The starting design was an antibody Fv, modelled against a largely helical patch on a response regulator receiver domain-containing protein from Paracoccaceae.

Target: MSRLILIVEDEILVGLDLSEALHEAGFRTRLARDMFSALRIALEDTVDLATMDVNLAHDTDGVETAIRLRQAHDVPSVFVSASLDGKTRERAQASGPVGFLDKPVATQQLVGVVTRYLAQADAAGPRA

Starting design: VH: QVQLKESGPGLVAPSQSLSITCTVSGLSISDEWFNWVRQPPGKGLEWLGMIVNKGKTVYNSTLKSRLSISKDNSKSQIFLKMNSLQTIDDARYYCVREDVDLFLLQYWGQGTLVTVSA VL: QAVVTQESALTTSPGETVTLTCRSSTGAVSSRYLVNWVQEKPDHLFTGLIGAYNKRAPGVPARFSGSLIGDKAALTITGAQTEDEAIYFCALDDLLYAVFGGGTKLTVL

Predicted starting complex, target first:
């Protein structure tokens, strides 16, 4: 079964562009526009990795979302943000981030980060 | 019209196990989220846990070691099992359907009273 | 972990506006929570009124509204009616844990 990538992004067109690129790379995707929609998806499905915008709809915080996804569901996040300052990057460390990418991100760069991470996870083998 | 009916044992001896069945009509339980909530006599409400549409469960962390929630979609039933009951577990136990679009504990059964005594 | 605090009792009159509040011991009640408001009427009749702090369920009268005011969640009944006499619970829900307040007994005289 192909890996599921959760795209957490409040801008619909950005989310759809990321989804198309990830589908072309052989991943399944689901899109969430705010924190609770993301957490609902992680309760309903097995999510392998999230792409995470720092600023989300309904005043929800992408860093907080990533922390909750890691703590409750062991879902890692790659952050995608227009400007990622040092304080935000420091807060994000609590989520154990896969990486940080600045917007505008080339979709090939995002797909590469996702693919490299999941290949490394497969090579590490089953967890005890 | 959605209806939830809890069925339980009434009396349970200390240290024994509790099993409650919630029978649902008026909707398919395979697409829905359900919660268990209890109310001790003269006290407020305590959330016990939930089961989502695909069967994943989440439990109240203080009770997690004693709780099990499951369901049988073909019978339209949700189950609560609780081990090692003591008198502090005296309560009315409710099955609650959650509306996932509103994130609301919307429809409640009338509950079933459970008393722990010898 | 959080303790959720509500007024134990409030009294109002038909036609008046009354506001019930819901406070958390762990900080401000904000958009970090999916606030629920639930009504209990006699014989253990529970009905969910408001989800996601401000979203009214279908069939709930428009006089019920939910909001965030300062550091609290609030349920406002605009033009209270005698049938609104009930116990009202709030719950703070983050999809991993839900905590109920102690309930507010609303009397409509």
């Amino acid at each position: 079964m192909s890996r599921l990538i959760l795209i957490v992004e409040d801008e619909i067109l950005v989310g759809l562009d990321l989804s198309e690129a990830l589908h072309e790379a052989g991943f399944r995707t689901r899109l969430a526009r705010d924190m609770f929609s993301a957490l609902r998806i992680a309760l309903e499905d097995t999510v392998d990795l999230a792409t995470m915008d720092v600023n989300l709809a309904h005043d929800t915080d992408g860093v907080e979302t990533a922390i909750r996804l890691r703590q409750a569901h062991d879902v890692p996040s790659v952050f995608v943000s227009a400007s990622l300052d040092g304080k935000t990057r420091e807060r994000a460390q609590a989520s154990g981030p896969v990486g940080f990418l600045d917007k505008p991100v080339a979709t090939q760069q995002l797909v590469g980060v996702v693919t490299r991470y999941l290949a490394q996870a497969d090579a590490a083998g089953p967890r005890a | 019209q959605v209806q939830l009916k809890e069925s339980g044992p009434g009396l349970v001896a200390p240290s024994q196990s509790l099993s409650i069945t919630c029978t649902v009509s008026g909707l398919s339980i395979s697409d829905e989220w359900f919660n268990w909530v209890r109310q001790p006599p003269g006290k407020g409400l305590e959330w016990l846990g939930m089961i989502v549409n695909k069967g994943k469960t989440v439990y109240n962390s203080t009770l997690k070691s004693r709780l099990s929630i499951s369901k049988d979609n073909s019978k339209s039933q949700i189950f609560l099992k609780m081990n090692s009951l003591q008198t502090i577990d005296d309560a009315r136990y409710y099955c609650v359907r959650e509306d996932v679009d509103l994130f609301l504990l919307q429809y409640w059964g009338q509950g079933t009273l459970v008393t722990v005594s010898a | 972990q959080a303790v959720v605090t509500q007024e134990s009792a409030l009294t109002t009159s038909p036609g008046e506006t009354v506001t019930l509040t819901c406070r958390s011991s762990t900080g401000a009640v904000s958009s970090r929570y999916l606030v629920n408001w639930v009504q209990e009427k006699p014989d253990h009749l529970f009905t969910g009124l408001i989800g996601a702090y401000n979203k009214r369920a279908p069939g709930v009268p428009a006089r019920f509204s939910g909001s965030l005011i300062g550091d609290k969640a609030a349920l406002t009944i605009t033009g209270a009616q005698t049938e609104d006499e009930a116990i009202y619970f709030c719950a703070l829900d983050d999809l991993l844990y839900a905590v109920f307040g102690g309930g507010t007994k609303l009397t409509v005289l």

Every structure and binding effect here came from computation, not from experiment. Numbering runs sequentially along each chain, and residues without a VH or VL label are the target's.

VH W33 lay across R40, L43 and E44, while VH D101 and VH K54 formed salt bridges with R40 and D45. VH F103, VL L34 and VL L95 gathered around F36, and VL L96 rested on A72.

The first variant was VH V52M + VL R32W + VL L95V. The valine had touched L43, the leucine F36, L39 and L43, and the arginine had paired with E64 and hydrogen-bonded through its backbone to R68. This was likely a far poorer binder than the starting design. No reliable pose emerged, so the substitutions could not be judged separately.

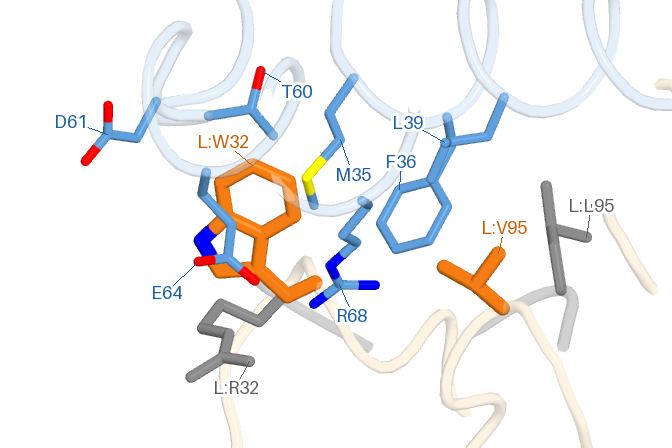
VL R32W and VL L95V overlaid on the earlier pose near F36, L39, E64 and R68, with old side chains gray, new ones orange and target residues blue. Only one of the repeated predictions is pictured each time, with dashes for its possible hydrogen bonds; the discussion ignores those that don't recur across predictions.

VH F103I replaced the ring that lay against F36 and R40. It seemed to diminish predicted affinity sharply. The model could not place this variant confidently; perhaps a branched side chain could not replace a flat aromatic face.

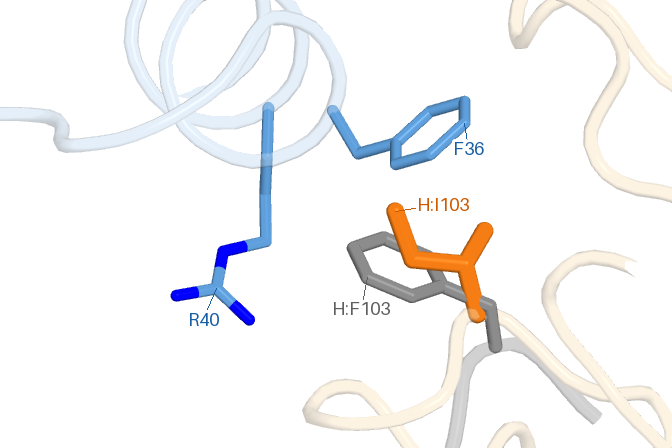
VH F103I beside F36 and R40.

VH N53S + VH K56R + VH F103L changed that ring again, along with an asparagine touching E44 and a lysine that met L43 and hydrogen-bonded to H73. The modelled interaction was severely undermined. With the pose uncertain, the cause remained open.

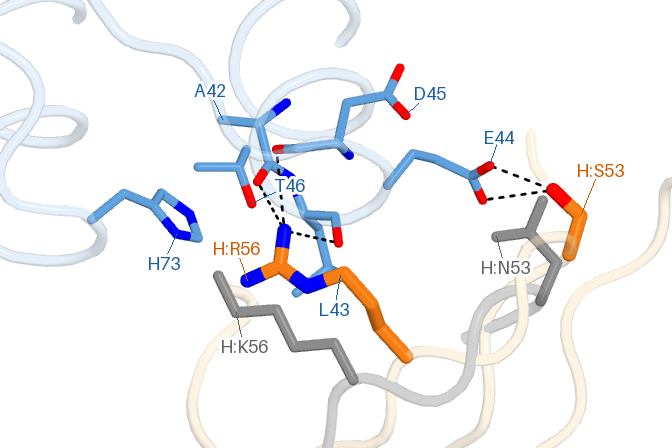
VH K56R and VH N53S near L43, E44 and H73.

Consider VL Y53F, at a CDR-L2 tyrosine with no steady target contact. Predicted affinity was greatly raised, making this the best design so far. The phenylalanine settled against D34, F36 and H58, although VL R32 lost its salt bridge and VL L95 left L43. Shedding the hydroxyl may have let the ring nestle in without burying a polar group.

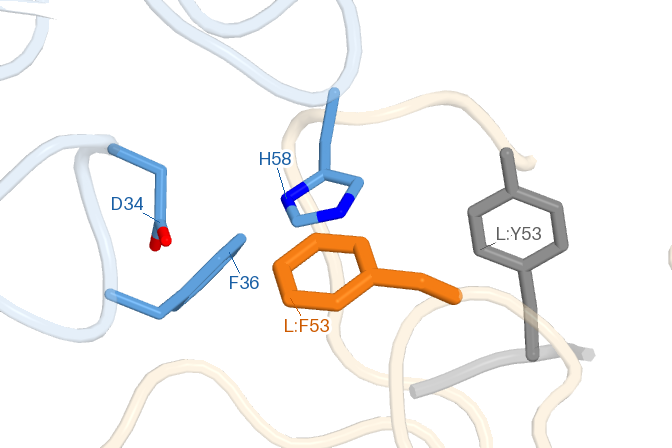
VL Y53F near D34, F36 and H58, with the old binder overlaid on the new pose.

With VL F53 carried forward, VL R32Q changed a residue now held by its backbone bond to R68. This was likely a much poorer binder than the best design so far. The bond survived, but VL F53 left F36 and H58, suggesting that this loop influenced how the ring sat.

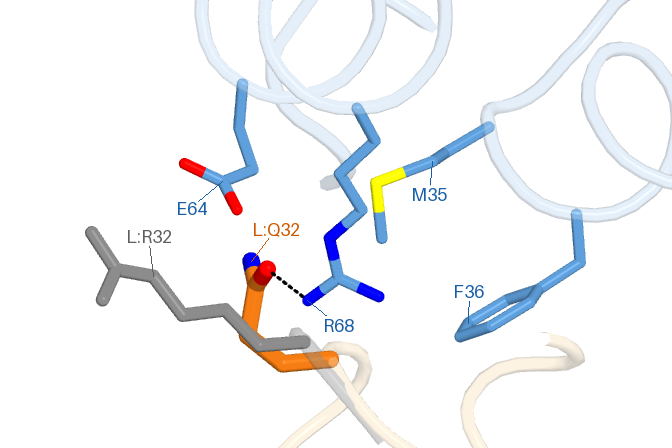
VL R32Q near M35, F36, E64 and R68.

VH K54E reversed the charge of the lysine paired with D45. It appeared to diminish computed affinity greatly. No dependable pose was found, plausibly because an acid now faced the acidic E44 and D45.

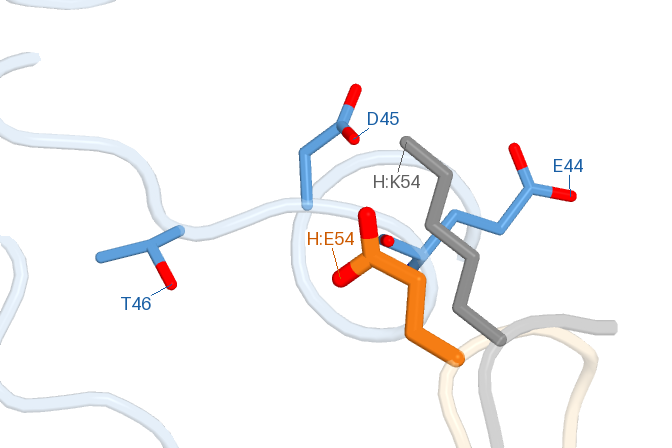
VH K54E near E44, D45 and T46.

VH D101N neutralized the aspartate paired with R40. Once it was made, the predicted interaction was badly undermined. The asparagine only grazed R40. Since the two side chains are similar in shape, charge was probably what mattered.

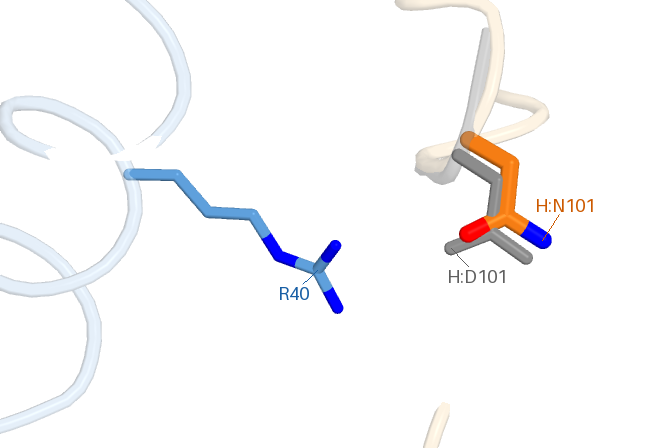
VH D101N beside R40.

Now take VL R32A, which trimmed the arginine whose backbone bonded to R68. Modelled affinity was lowered a great deal. That bond persisted and VL L95 regained L43, but VH K56 lost its bond to H73, and VL F53 again left F36 and H58. The side chain may have helped position the wider interface.

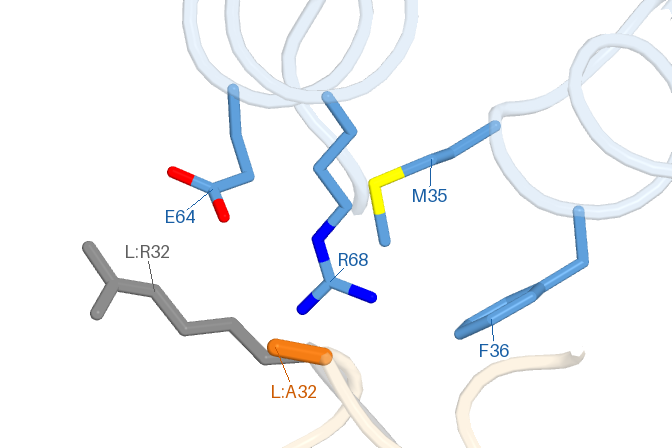
VL R32A near M35, F36, E64 and R68.

VL S31K + VL F53Y + VL D94R altered a serine bonded to the D59 backbone, the ring on D34, F36 and H58, and an aspartate brushing F36, L39 and R68. The result was likely a far poorer binder. Its pose was unresolved, and the added positive charge could not be separated from the restored hydroxyl.

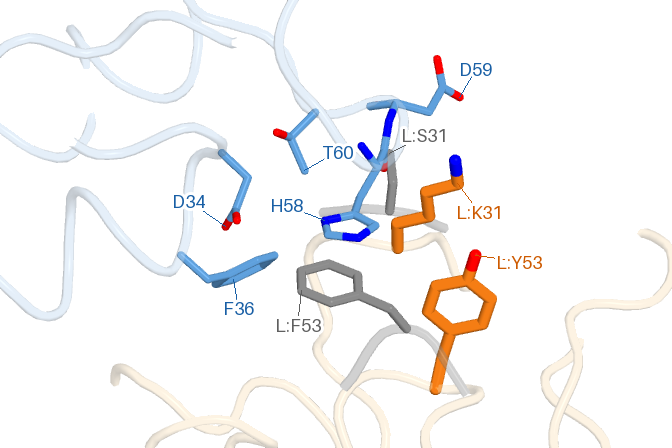
VL S31K and VL F53Y overlaid on the earlier pose near D34, F36, H58 and D59.

VH F103L, alone this time, replaced the ring on F36 and R40. It seemed to diminish predicted affinity. The leucine hardly reached either residue, and although VL L95 picked up R40, the VH D101 salt bridge broke. The ring may have helped hold R40 toward that aspartate.

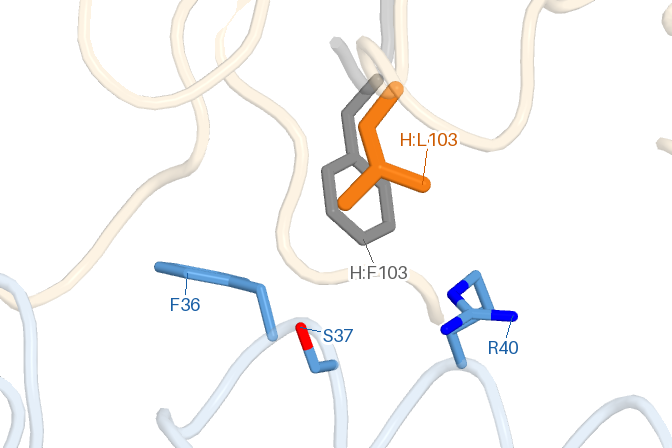
VH F103L near F36, S37 and R40.

VL R32W + VL L34R + VL D93L changed the residue bonded to R68, a leucine against F36 and an aspartate skimming F36. The computed interaction was heavily undermined, with no trustworthy pose. A charge beside the hydrophobic F36 may have been costly, but it was not tested alone.

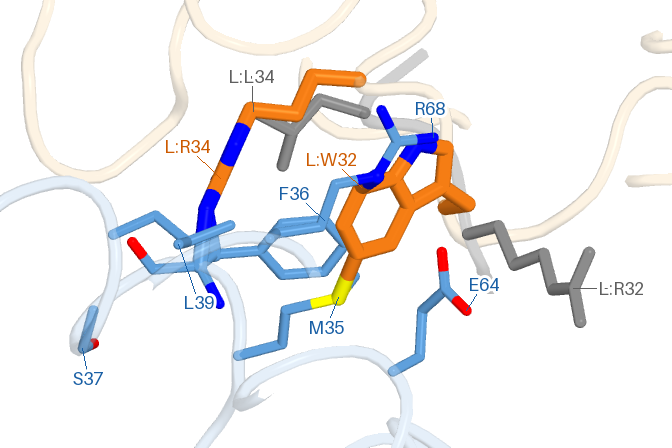
VL R32W and VL L34R near F36, L39, E64 and R68.

Consider VL S31N + VL R32Q + VL L34I, at CDR-L1 positions contacting the D59 backbone, R68 and F36, respectively. Predicted affinity was raised, and this became the best design so far. The asparagine bonded to the H58 backbone, the R68 and F36 contacts held, and VL F53 reached T60. Glutamine had fared badly alone, so its effect apparently depended on its neighbours.

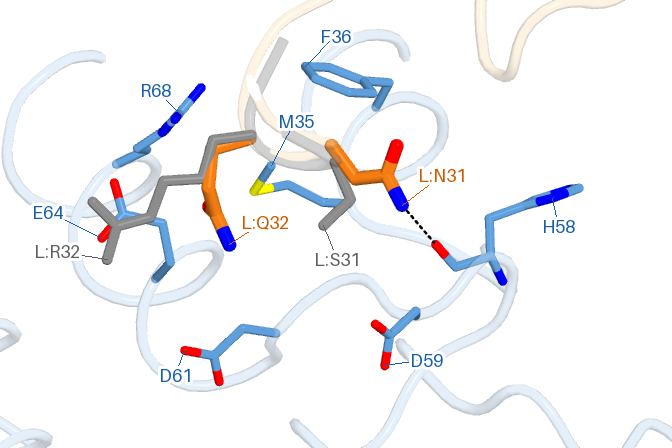
VL S31N and VL R32Q near H58, D59, E64 and R68.

On that background, VL Y33I replaced a tyrosine that scarcely touched F36. This was likely a better binder, and it was carried forward too. The isoleucine stayed just as marginal, but VL Q32 now lay against M35 and T60 and bonded to the D59 backbone. The benefit was probably indirect, through a resettling of the loop.

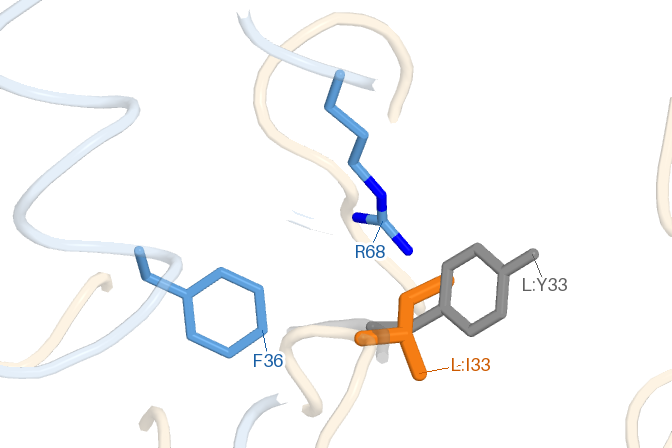
VL Y33I near F36 and R68.

VH F103L + VL Q32R + VL F53Y changed the ring on F36 and R40, the glutamine along M35 and D59 to D61, and the ring on D34, F36, H58 and T60. Together they seemed to diminish modelled affinity. The tyrosine kept the ring's contacts and added bonds to D34 and the F36 backbone, but the arginine lacked the glutamine's bonds to D59 and D61. VL L95 left F36, and VH L103, V100 and D101 all lost their hold on R40. That echoed VH F103L alone, though the blame could have been shared.

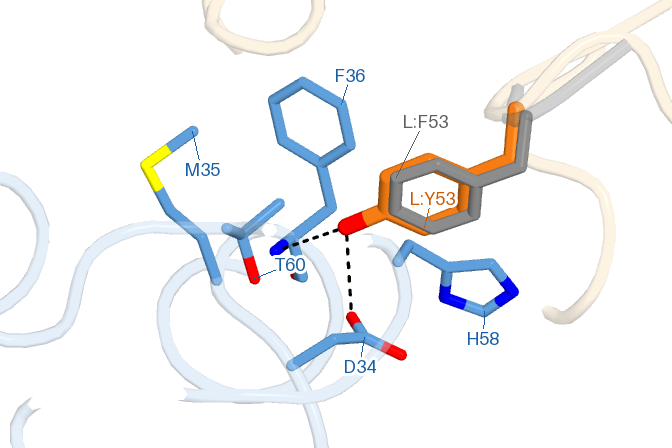
VL F53Y near D34, F36, H58 and T60.

VH V100T put a hydroxyl on a residue resting against R40. The predicted interaction was preserved as in the best design so far, and the valine was retained. Threonine kept the contact and added hydrogen bonds to R40, which perhaps only repaid the cost of displacing water.

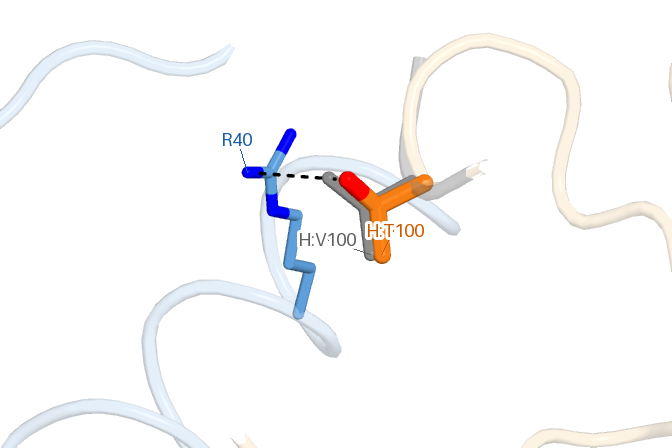
VH V100T beside R40.

Then take VL N31E, at the asparagine bonded to the H58 backbone. Computed affinity was neither raised nor lowered appreciably, so the asparagine stayed. The glutamate lay against the like-charged D59, and VL F53 lost T60. These contacts did not explain the tolerance.

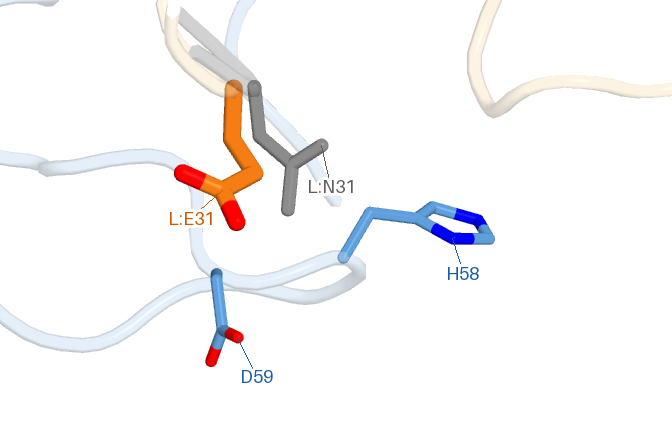
VL N31E near H58 and D59.

VL F53H exchanged the ring lying on D34, F36, H58 and T60. It was likely on par with the best design so far, and was not kept. Histidine still met F36 and H58 and hydrogen-bonded to D34 and H58, while VL N31 lost its backbone partner. A polar ring apparently could serve when its bonds were satisfied.

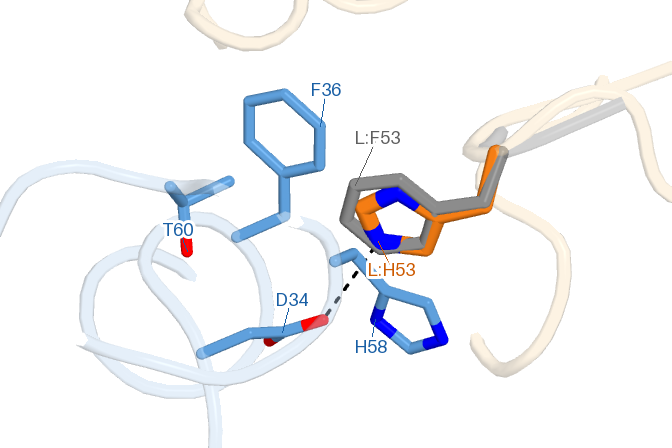
VL F53H near D34, F36, H58 and T60.

The best design overall carried VL S31N + VL R32Q + VL Y33I + VL L34I + VL Y53F, with VH unchanged. It had a confidently modelled interface and was predicted to bind far better than the start.

Final design: VH: QVQLKESGPGLVAPSQSLSITCTVSGLSISDEWFNWVRQPPGKGLEWLGMIVNKGKTVYNSTLKSRLSISKDNSKSQIFLKMNSLQTIDDARYYCVREDVDLFLLQYWGQGTLVTVSA VL: QAVVTQESALTTSPGETVTLTCRSSTGAVSNQIIVNWVQEKPDHLFTGLIGAFNKRAPGVPARFSGSLIGDKAALTITGAQTEDEAIYFCALDDLLYAVFGGGTKLTVL

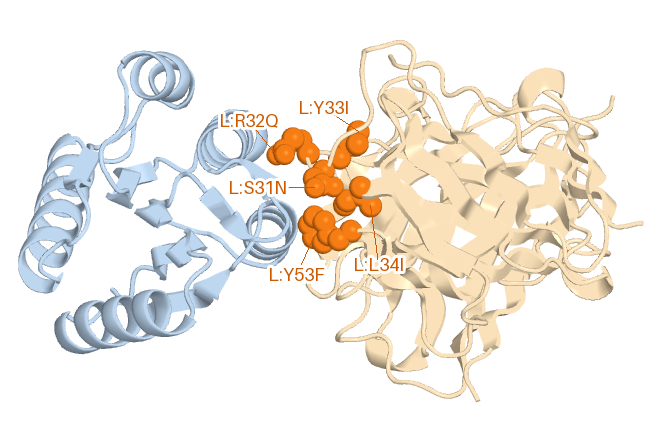
The whole final complex, with the target pale blue, the binder pale orange and side chains that differ from the start as orange spheres.

For this target, the predictions favored complementary charges, an acid at VH 101 for R40 and a base at VH 54 for D45. They favored phenylalanine at VH 103 against F36 and R40, and phenylalanine or histidine at VL 53 against F36 and H58. Nonpolar side chains at VL 34 and VL 95 completed the surroundings of F36, while VH W33 and VH V52 covered L43, though none of these was varied alone.

In CDR-L1, the favored arrangement was glutamine at VL 32 reaching the backbone around D59, with isoleucines at VL 33 and 34. VL 31 accepted asparagine or glutamate, and VH 100 valine or threonine. The predictions argued against neutralizing VH D101, reversing the charge of VH K54, putting leucine or isoleucine at VH 103, and shortening VL R32 without changing the loop around it.